# Fitting a minibinder to methyltransferase H

The surface this 75-residue helical binder covers is a patch of helices and loops, mixing hydrophobic and charged side chains, on ribosomal RNA large subunit methyltransferase H from Synechococcus sp. All structures and binding effects here are computed, not measured.

Target: MNPSRCRILAVGKVRRDWIQKGIELYLKRLPGLTVTELRDSSPEKEADSIRAALRPDETLIALMEQGECLGSIPFARRLKQFENERLVFVIGGADGLTAELKLQAQWQLSLSPLTFPHELARLMLVEQLFRAQSIVQGRPYHRA

Starting binder: DDELDELFEEIMDALDNPEDEEDWMEIYELFIQFIRMLAALIENNGGSKDSRKKGEKKLEEIEDKFDEVDEKEKN

Predicted structure:
């Protein structure tokens, strides 16, 4: 799990300053990890934008409500299994991701069984990535 | 449940006087834990309708507090 081999494609804007500040706080501690913001639109147009932004050597991870929901330690272990791969995490807009895009993903990931606004999902993802890194490195952040 | 209430109070207390990045890291950590715990409560058919409503109300209170603290920093 190398932050410089990972990126996030996220649809929509973060409207609340405190959410953006939280995201930036964690990104600072995950050097090389980038977030690319895509324009909010219809799910079909968003899927087109996402596909155009994907690179051929990336492992696609789709964030979705019905995905695999893991505790922090299993999540860190799974990320370690992908440590030699380039990862792209995709967060859809208000109406979610298209079925076709979800089926393309090599990992359908759920951060929570509940639906949260996409800006909160973005914050949750960067926090969970930092927590996973802390677990692998044996740092004191994780309190599992 | 009691654990969610305890987490709520801890978040609200921490938001009263955040001083540095370490304080903010703790606040965001606690907030994500709160969200995950609330989600687990709701997903597991957990809690009564009243418990879910109380949890969602507390989430709204935390978000309002974040907005309030953020607004003070702009001034």

Mutated residues always belong to the binder, and the partners they touch to the target.

## Candidate 1

Arg36 hydrogen-bonds to the target's Leu70 and Leu111 backbones, Ala39 and Glu43 touch Pro113, and Phe66 touches Trp18. What do Arg36Glu, Ala39Ser, Glu43Asp and Phe66Tyr do?

Predicted affinity falls. Glu36 pairs with Arg131 but loses both backbone bonds and sits near Glu127. Repulsion may contribute, though no mutation is isolated.

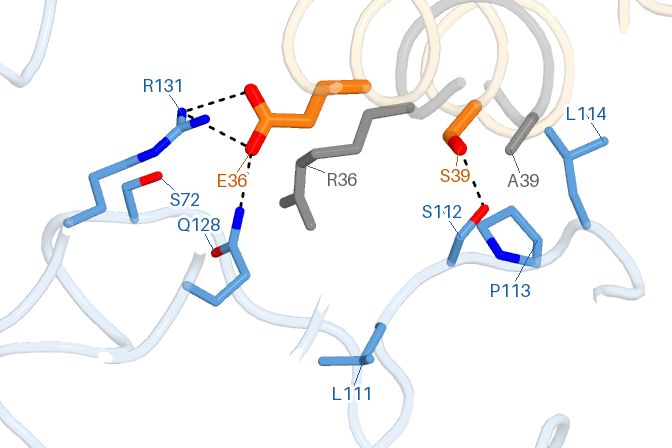
Arg36Glu and Ala39Ser (old side chains gray, new orange) are shown with target Leu111, Pro113 and Arg131 (blue). The close-ups each come from a single predicted structure, whose polar contacts are dashed; only those that persist from model to model count as bonds in the text.

## Candidate 2

Met25 lies against Leu25, Tyr26, Arg29 and Phe130, and Ile35 against Phe116 and Met124. How do Met25Val and Ile35Asp fare?

They are predicted to diminish binding. Val25 misses Arg29 and Phe130, while Asp35 trades hydrophobic packing for a hydrogen bond to Ser112, probably a poor exchange.

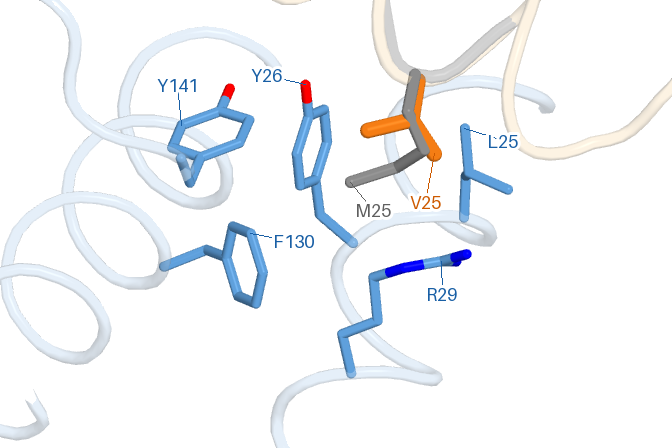
Met25Val appears with target Leu25, Tyr26 and Phe130.

## Candidate 3

Glu21 forms salt bridges with Lys28 and Arg29, and Arg36 holds the loop backbones. What follows from Glu21Ser and Arg36Ala?

This candidate is predicted to bind worse. Ser21 only grazes the target and Ala36 makes no lasting contact, so both seem too short.

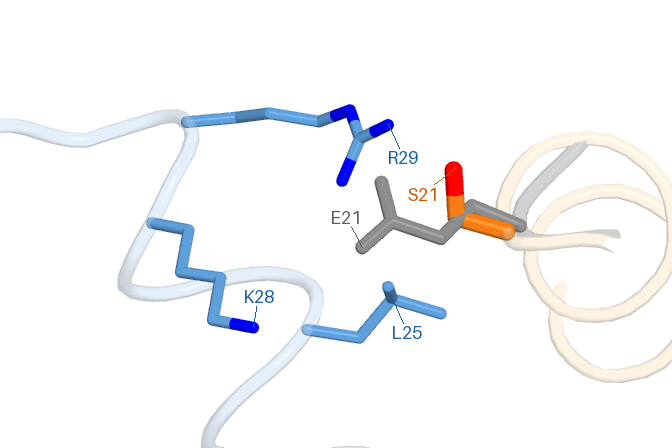
Glu21Ser appears with target Lys28 and Arg29.

## Candidate 4

Tyr28 hydrogen-bonds to the Trp18 and Gly22 backbones and, like Phe31 and Ile32, touches Leu123. Glu63 pairs with Arg16. What about Tyr28Asn, Phe31Met, Ile32Val and Glu63Asp?

Predicted affinity falls sharply. Asp63 keeps its salt bridge, but the backbone bonds and all three Leu123 contacts vanish, suggesting an underfilled hydrophobic center.

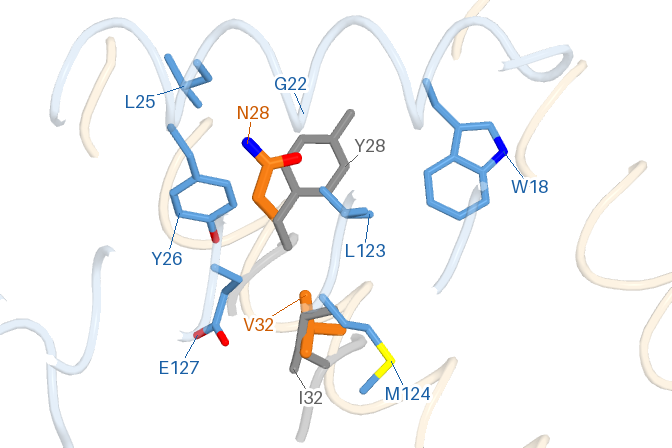
Tyr28Asn and Ile32Val appear with target Tyr26, Leu123 and Met124.

## Candidate 5

Glu43 rests on Pro113, and Asp67 hydrogen-bonds to Trp18. How do Glu43Ala and Asp67Gln compare?

They are predicted to boost binding, and both enter the working design. Ala43 still touches Pro113, and Gln67 packs against Trp18. Removing charges beside nonpolar rings may help.

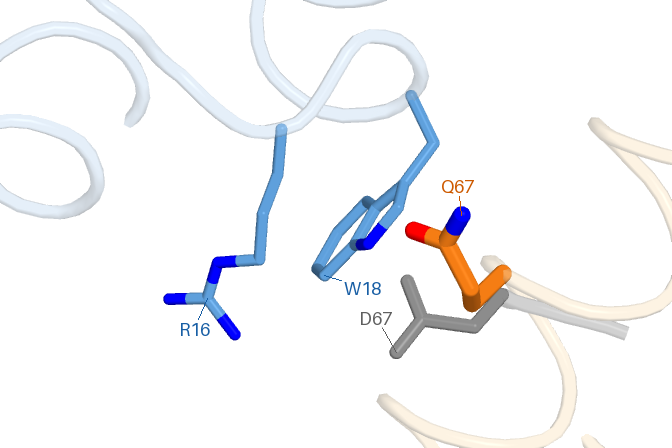
Asp67Gln appears with target Arg16 and Trp18.

## Candidate 6

Met25 contacts the patch around Tyr26, and Lys74 pairs with Asp17. What do Met25Phe and Lys74Glu change?

Predicted affinity holds about level, and neither is kept. Phe25 exchanges Leu25 for Tyr141, while Glu74 faces Asp17's like charge. That salt bridge may matter little.

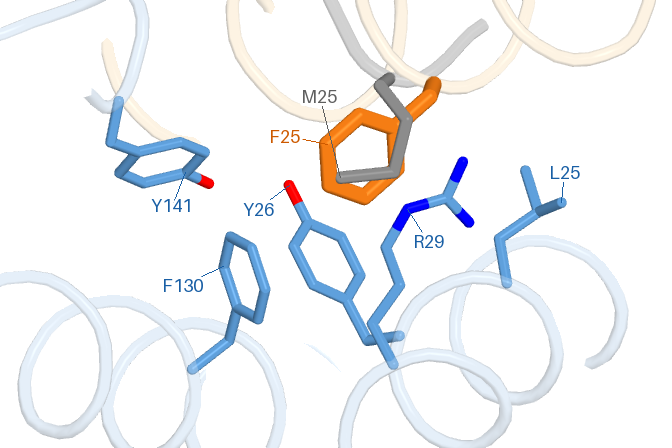
Met25Phe appears with target Tyr26, Phe130 and Tyr141.

## Candidate 7

Glu10 has no lasting contact, Glu21 pairs with Lys28 and Arg29, Glu29 pairs with Arg131, and Ala39 touches Pro113 and Leu114. What happens with Glu10Arg, Glu21Asp, Glu29Ser and Ala39Gly?

Predicted affinity rises, and all four join the working design. Asp21 keeps both salt bridges, Ser29 hydrogen-bonds to Arg131, Gly39 skims the loop, and Arg10 stays clear. Shorter side chains may let the helix settle better, but the contacts give no clear cause.

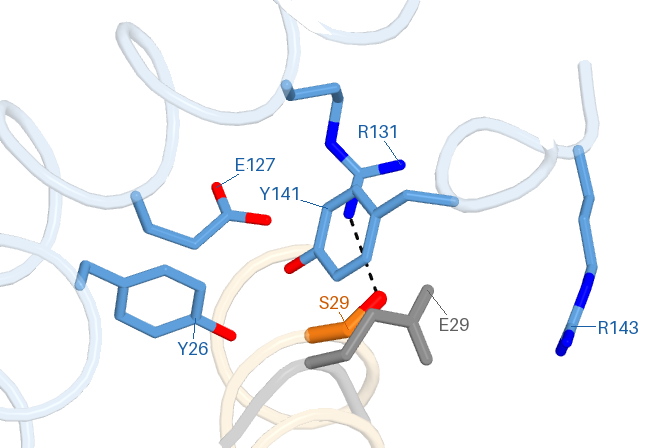
Glu29Ser appears with target Arg131 and Tyr141.

## Candidate 8

Ile32 touches Met124 and Glu127, while Glu60 has no steady partner. Do Ile32Val and Glu60Gln matter?

They are predicted to be tolerated, but are not adopted. Val32 keeps both contacts and Gln60 gains none, so isoleucine's extra carbon seems dispensable.

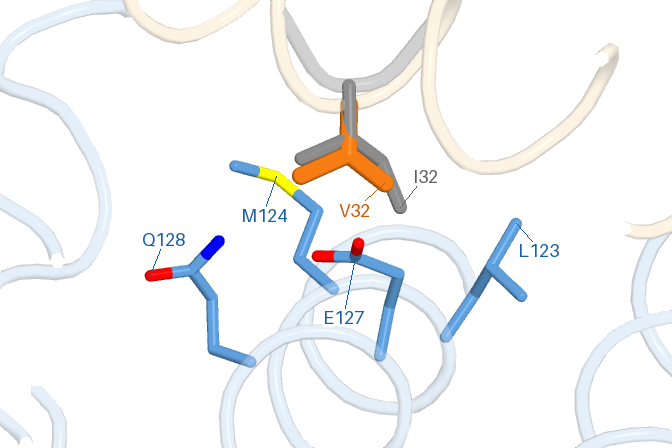
Ile32Val appears with target Met124 and Glu127.

## Candidate 9

Ile32 touches Met124, Asp70 pairs with Lys21 near Asp17, and Asp50 and Glu56 lack partners. What of Ile32Val, Asp50Ala, Glu56Met and Asp70Tyr?

Predicted binding scarcely changes, so the working design stands. Met56 reaches Leu114, and Tyr70 lies against Asp17, Trp18 and Lys21. New packing may merely offset the lost salt bridge.

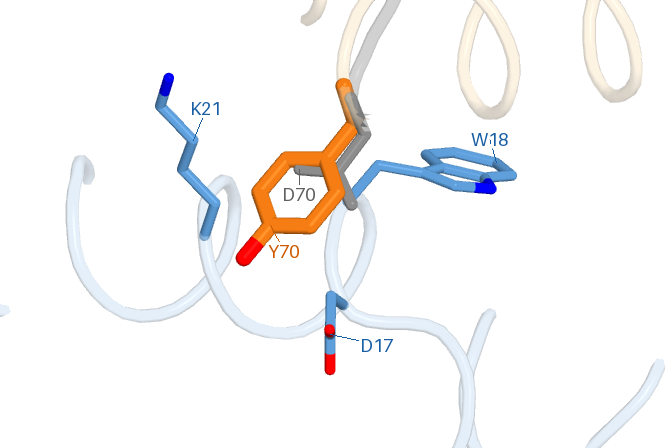
Asp70Tyr appears with target Asp17, Trp18 and Lys21.

## Candidate 10

Ile35 sits against Phe116 and Met124, and Asp70 against Trp18 and Lys21. How do Ile35Leu and Asp70Tyr fare?

The pair is predicted to be tolerated, and is set aside. Both retain those neighbors, and leucine probably supplies much the same hydrophobic bulk as isoleucine.

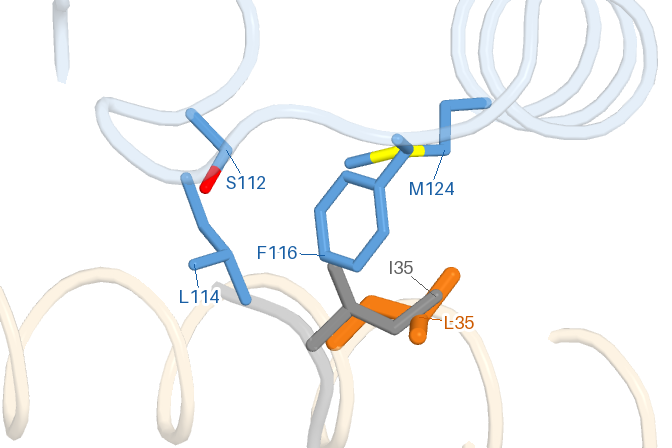
Ile35Leu appears with target Phe116 and Met124.

## Candidate 11

Tyr28 nestles among Gly22, Leu25, Tyr26 and Leu123, Ile32 touches Met124, and Gly39 and Ala40 brush Pro113. What do Tyr28Asp, Ile32Tyr, Gly39Tyr and Ala40Met do?

They are predicted to be severely damaging. The model cannot place the binder reliably, so new contacts are unknown. Losing the ring at 28 and crowding elsewhere are both plausible causes.

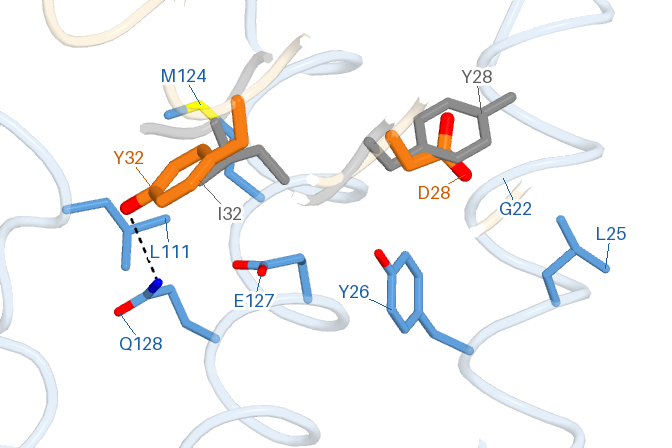
Tyr28Asp and Ile32Tyr appear with target Gly22, Tyr26 and Met124.

## Candidate 12

Leu38 touches Leu114, which Leu59 grazes. Phe66 meets Trp18, and Lys74 pairs with Asp17. What follows from Leu38Val, Leu59Tyr, Phe66Leu and Lys74Glu?

This candidate is less likely to bind, by the model. Tyr59 packs against Leu114, Phe116 and Leu120, but binder Phe31 loses Leu120 and binder Tyr28 loses Leu25. The new packing may disturb the old.

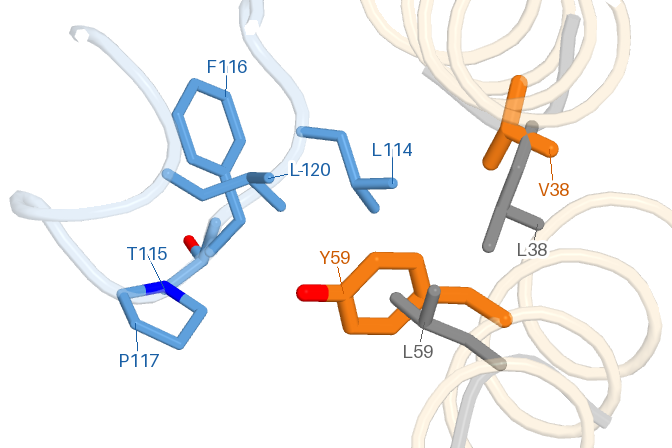
Leu59Tyr and Leu38Val appear with target Leu114, Phe116 and Leu120.

## Candidate 13

Ile35 contacts Phe116 and Met124, while Glu63 pairs with Arg16 beside Trp18. What about Ile35Leu with Glu63Met?

Predicted affinity stays similar, and neither is retained. Met63 lies along Arg16, Trp18 and Leu120, perhaps replacing charge attraction with comparable nonpolar contact.

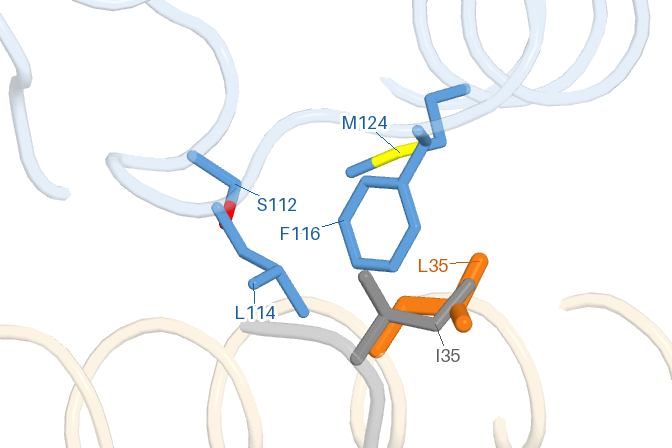
Ile35Leu is shown with target Leu114, Phe116 and Met124.

## Candidate 14

Tyr28 bonds to the Trp18 and Gly22 backbones, and Ala40 grazes Pro113. What do Tyr28Phe and Ala40Asn change?

They are predicted to be tolerated, leaving the working design as it is. Phe28 loses the hydrogen bonds but preserves the packing, suggesting that the ring matters more than its hydroxyl.

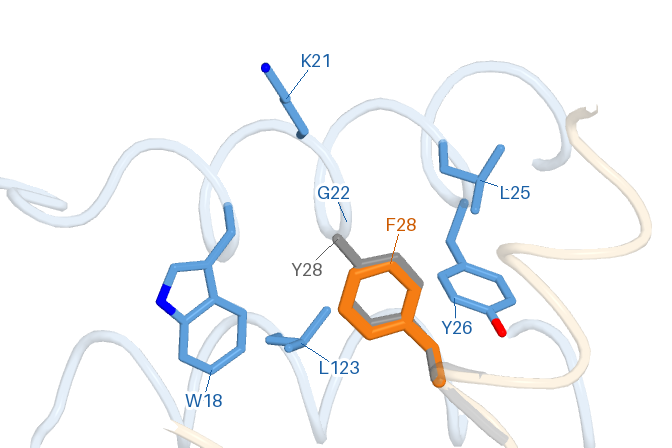
Tyr28Phe appears with target Trp18, Gly22 and Leu123.

## Candidate 15

Tyr28 covers Gly22 and Leu25, Ser29 bonds to Arg131, Ile35 meets Phe116 and Met124, and Phe66 touches Trp18. How do Tyr28Val, Ser29Lys, Ile35Asn and Phe66Met fare?

This candidate is predicted to bind far worse. Val28 reaches only Tyr26 and Leu123, Lys29 bonds to Tyr141's backbone instead of Arg131, and Asn35 bonds to Ser112. Lost hydrophobic packing probably contributes.

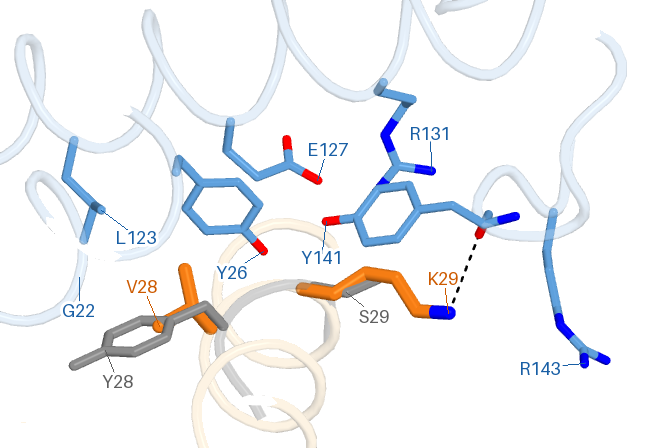
Tyr28Val and Ser29Lys appear with target Tyr26, Arg131 and Tyr141.

## Candidate 16

Glu26 has no steady partner, and Ile35 touches Phe116 and Met124. Do Glu26Arg and Ile35Leu make a difference?

Predicted binding is essentially unchanged, and neither is carried forward. Leu35 keeps both contacts, while Arg26 brushes Ala144, probably too lightly to matter.

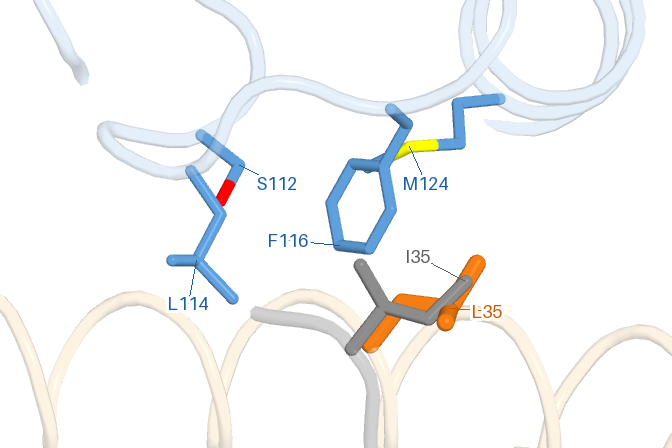
Ile35Leu is drawn with target Ser112, Phe116 and Met124.

## Candidate 17

Ile32 meets Met124 and Glu127, and Glu63 pairs with Arg16. What happens when Ile32Val accompanies Glu63Met?

Predicted affinity hardly moves, so the working design remains. Val32 keeps its partners, and Met63 touches Arg16, Trp18, Pro117 and Leu120, apparently just compensating for the salt bridge.

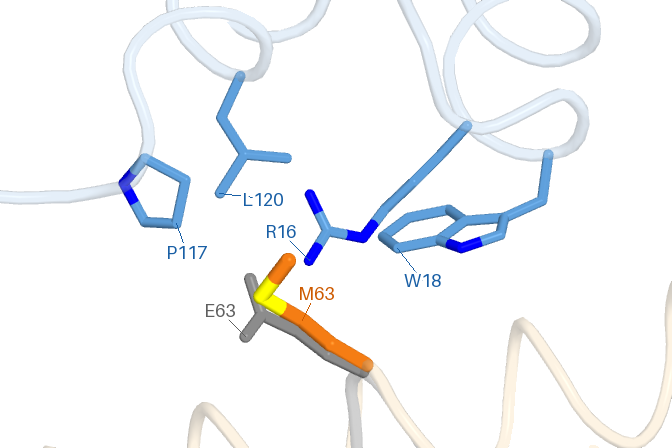
Glu63Met appears with target Arg16, Trp18 and Leu120.

## Candidate 18

Phe31 rests on Trp18 and Leu120, and Ile35 on Phe116 and Met124. What do Phe31Ser and Ile35His do?

They are predicted to diminish binding. His35 keeps its neighbors and adds Leu114 and Ser112, whereas Ser31 loses contact, making the missing phenyl ring the likelier cause.

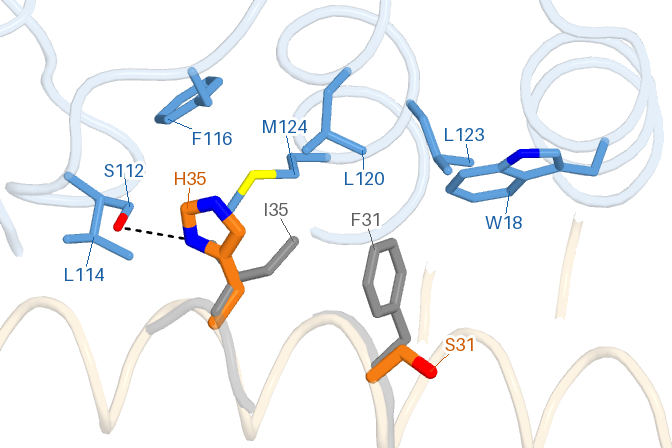
Ile35His and Phe31Ser appear with target Trp18, Phe116 and Leu120.

## Candidate 19

Asp21 pairs with Lys28 and Arg29, and Leu38 touches Leu114. How do Asp21Gly and Leu38Met compare?

Predicted affinity falls. Met38 still reaches Leu114, but Gly21 holds nothing, which points to the lost salt bridges or a more flexible helix.

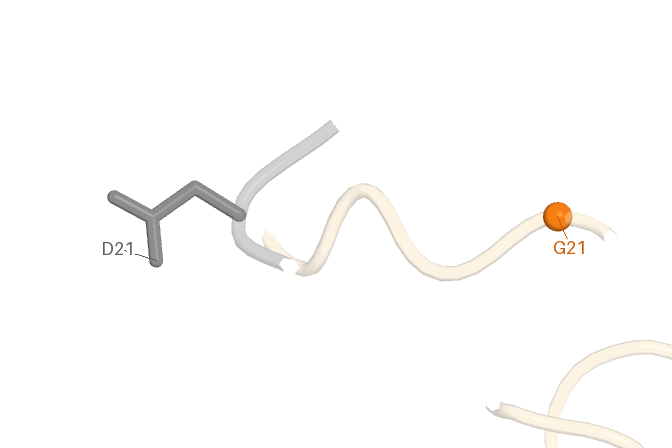
Asp21Gly is shown with the old binder overlaid on the new pose and no target residue near enough to draw.

## What this target wants

The best design overall is candidate 7, carrying Glu10Arg, Glu21Asp, Glu29Ser, Ala39Gly, Glu43Ala and Asp67Gln: DDELDELFERIMDALDNPEDDEDWMEIYSLFIQFIRMLGALIANNGGSKDSRKKGEKKLEEIEDKFQEVDEKEKN

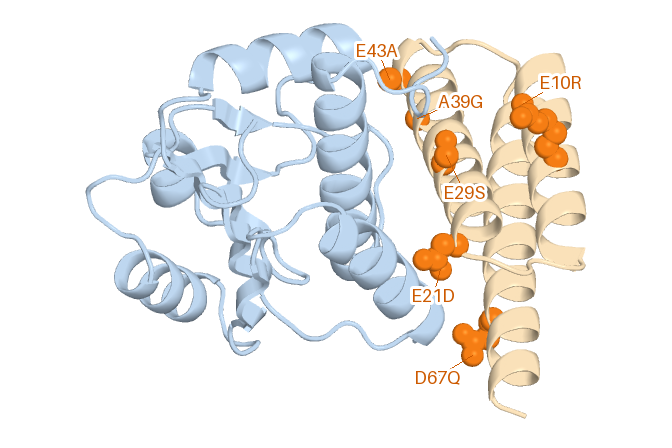
The final complex shows the target in pale blue, the binder in pale orange and mutated side chains as orange spheres.

The predictions favor a hydrophobic face on the binder's second helix: aromatic rings at 28 and 31 against target Tyr26, Leu123, Trp18 and Leu120, methionine or phenylalanine at 25, isoleucine or valine at 32, and isoleucine or leucine at 35. Around it, they favor an acid at 21 facing target Lys28 and Arg29, and arginine at 36 reaching the loop backbones. Small residues at 29, 39 and 43 and glutamine at 67 also fit.

The changes to avoid appear to be shrinking the rings at 28 or 31, putting aspartate or asparagine at 35, and removing the charges at 21 or 36. Extra packing from 56, 63 or 70 brings no clear predicted gain. Because every candidate combines mutations, each of these preferences remains an inference.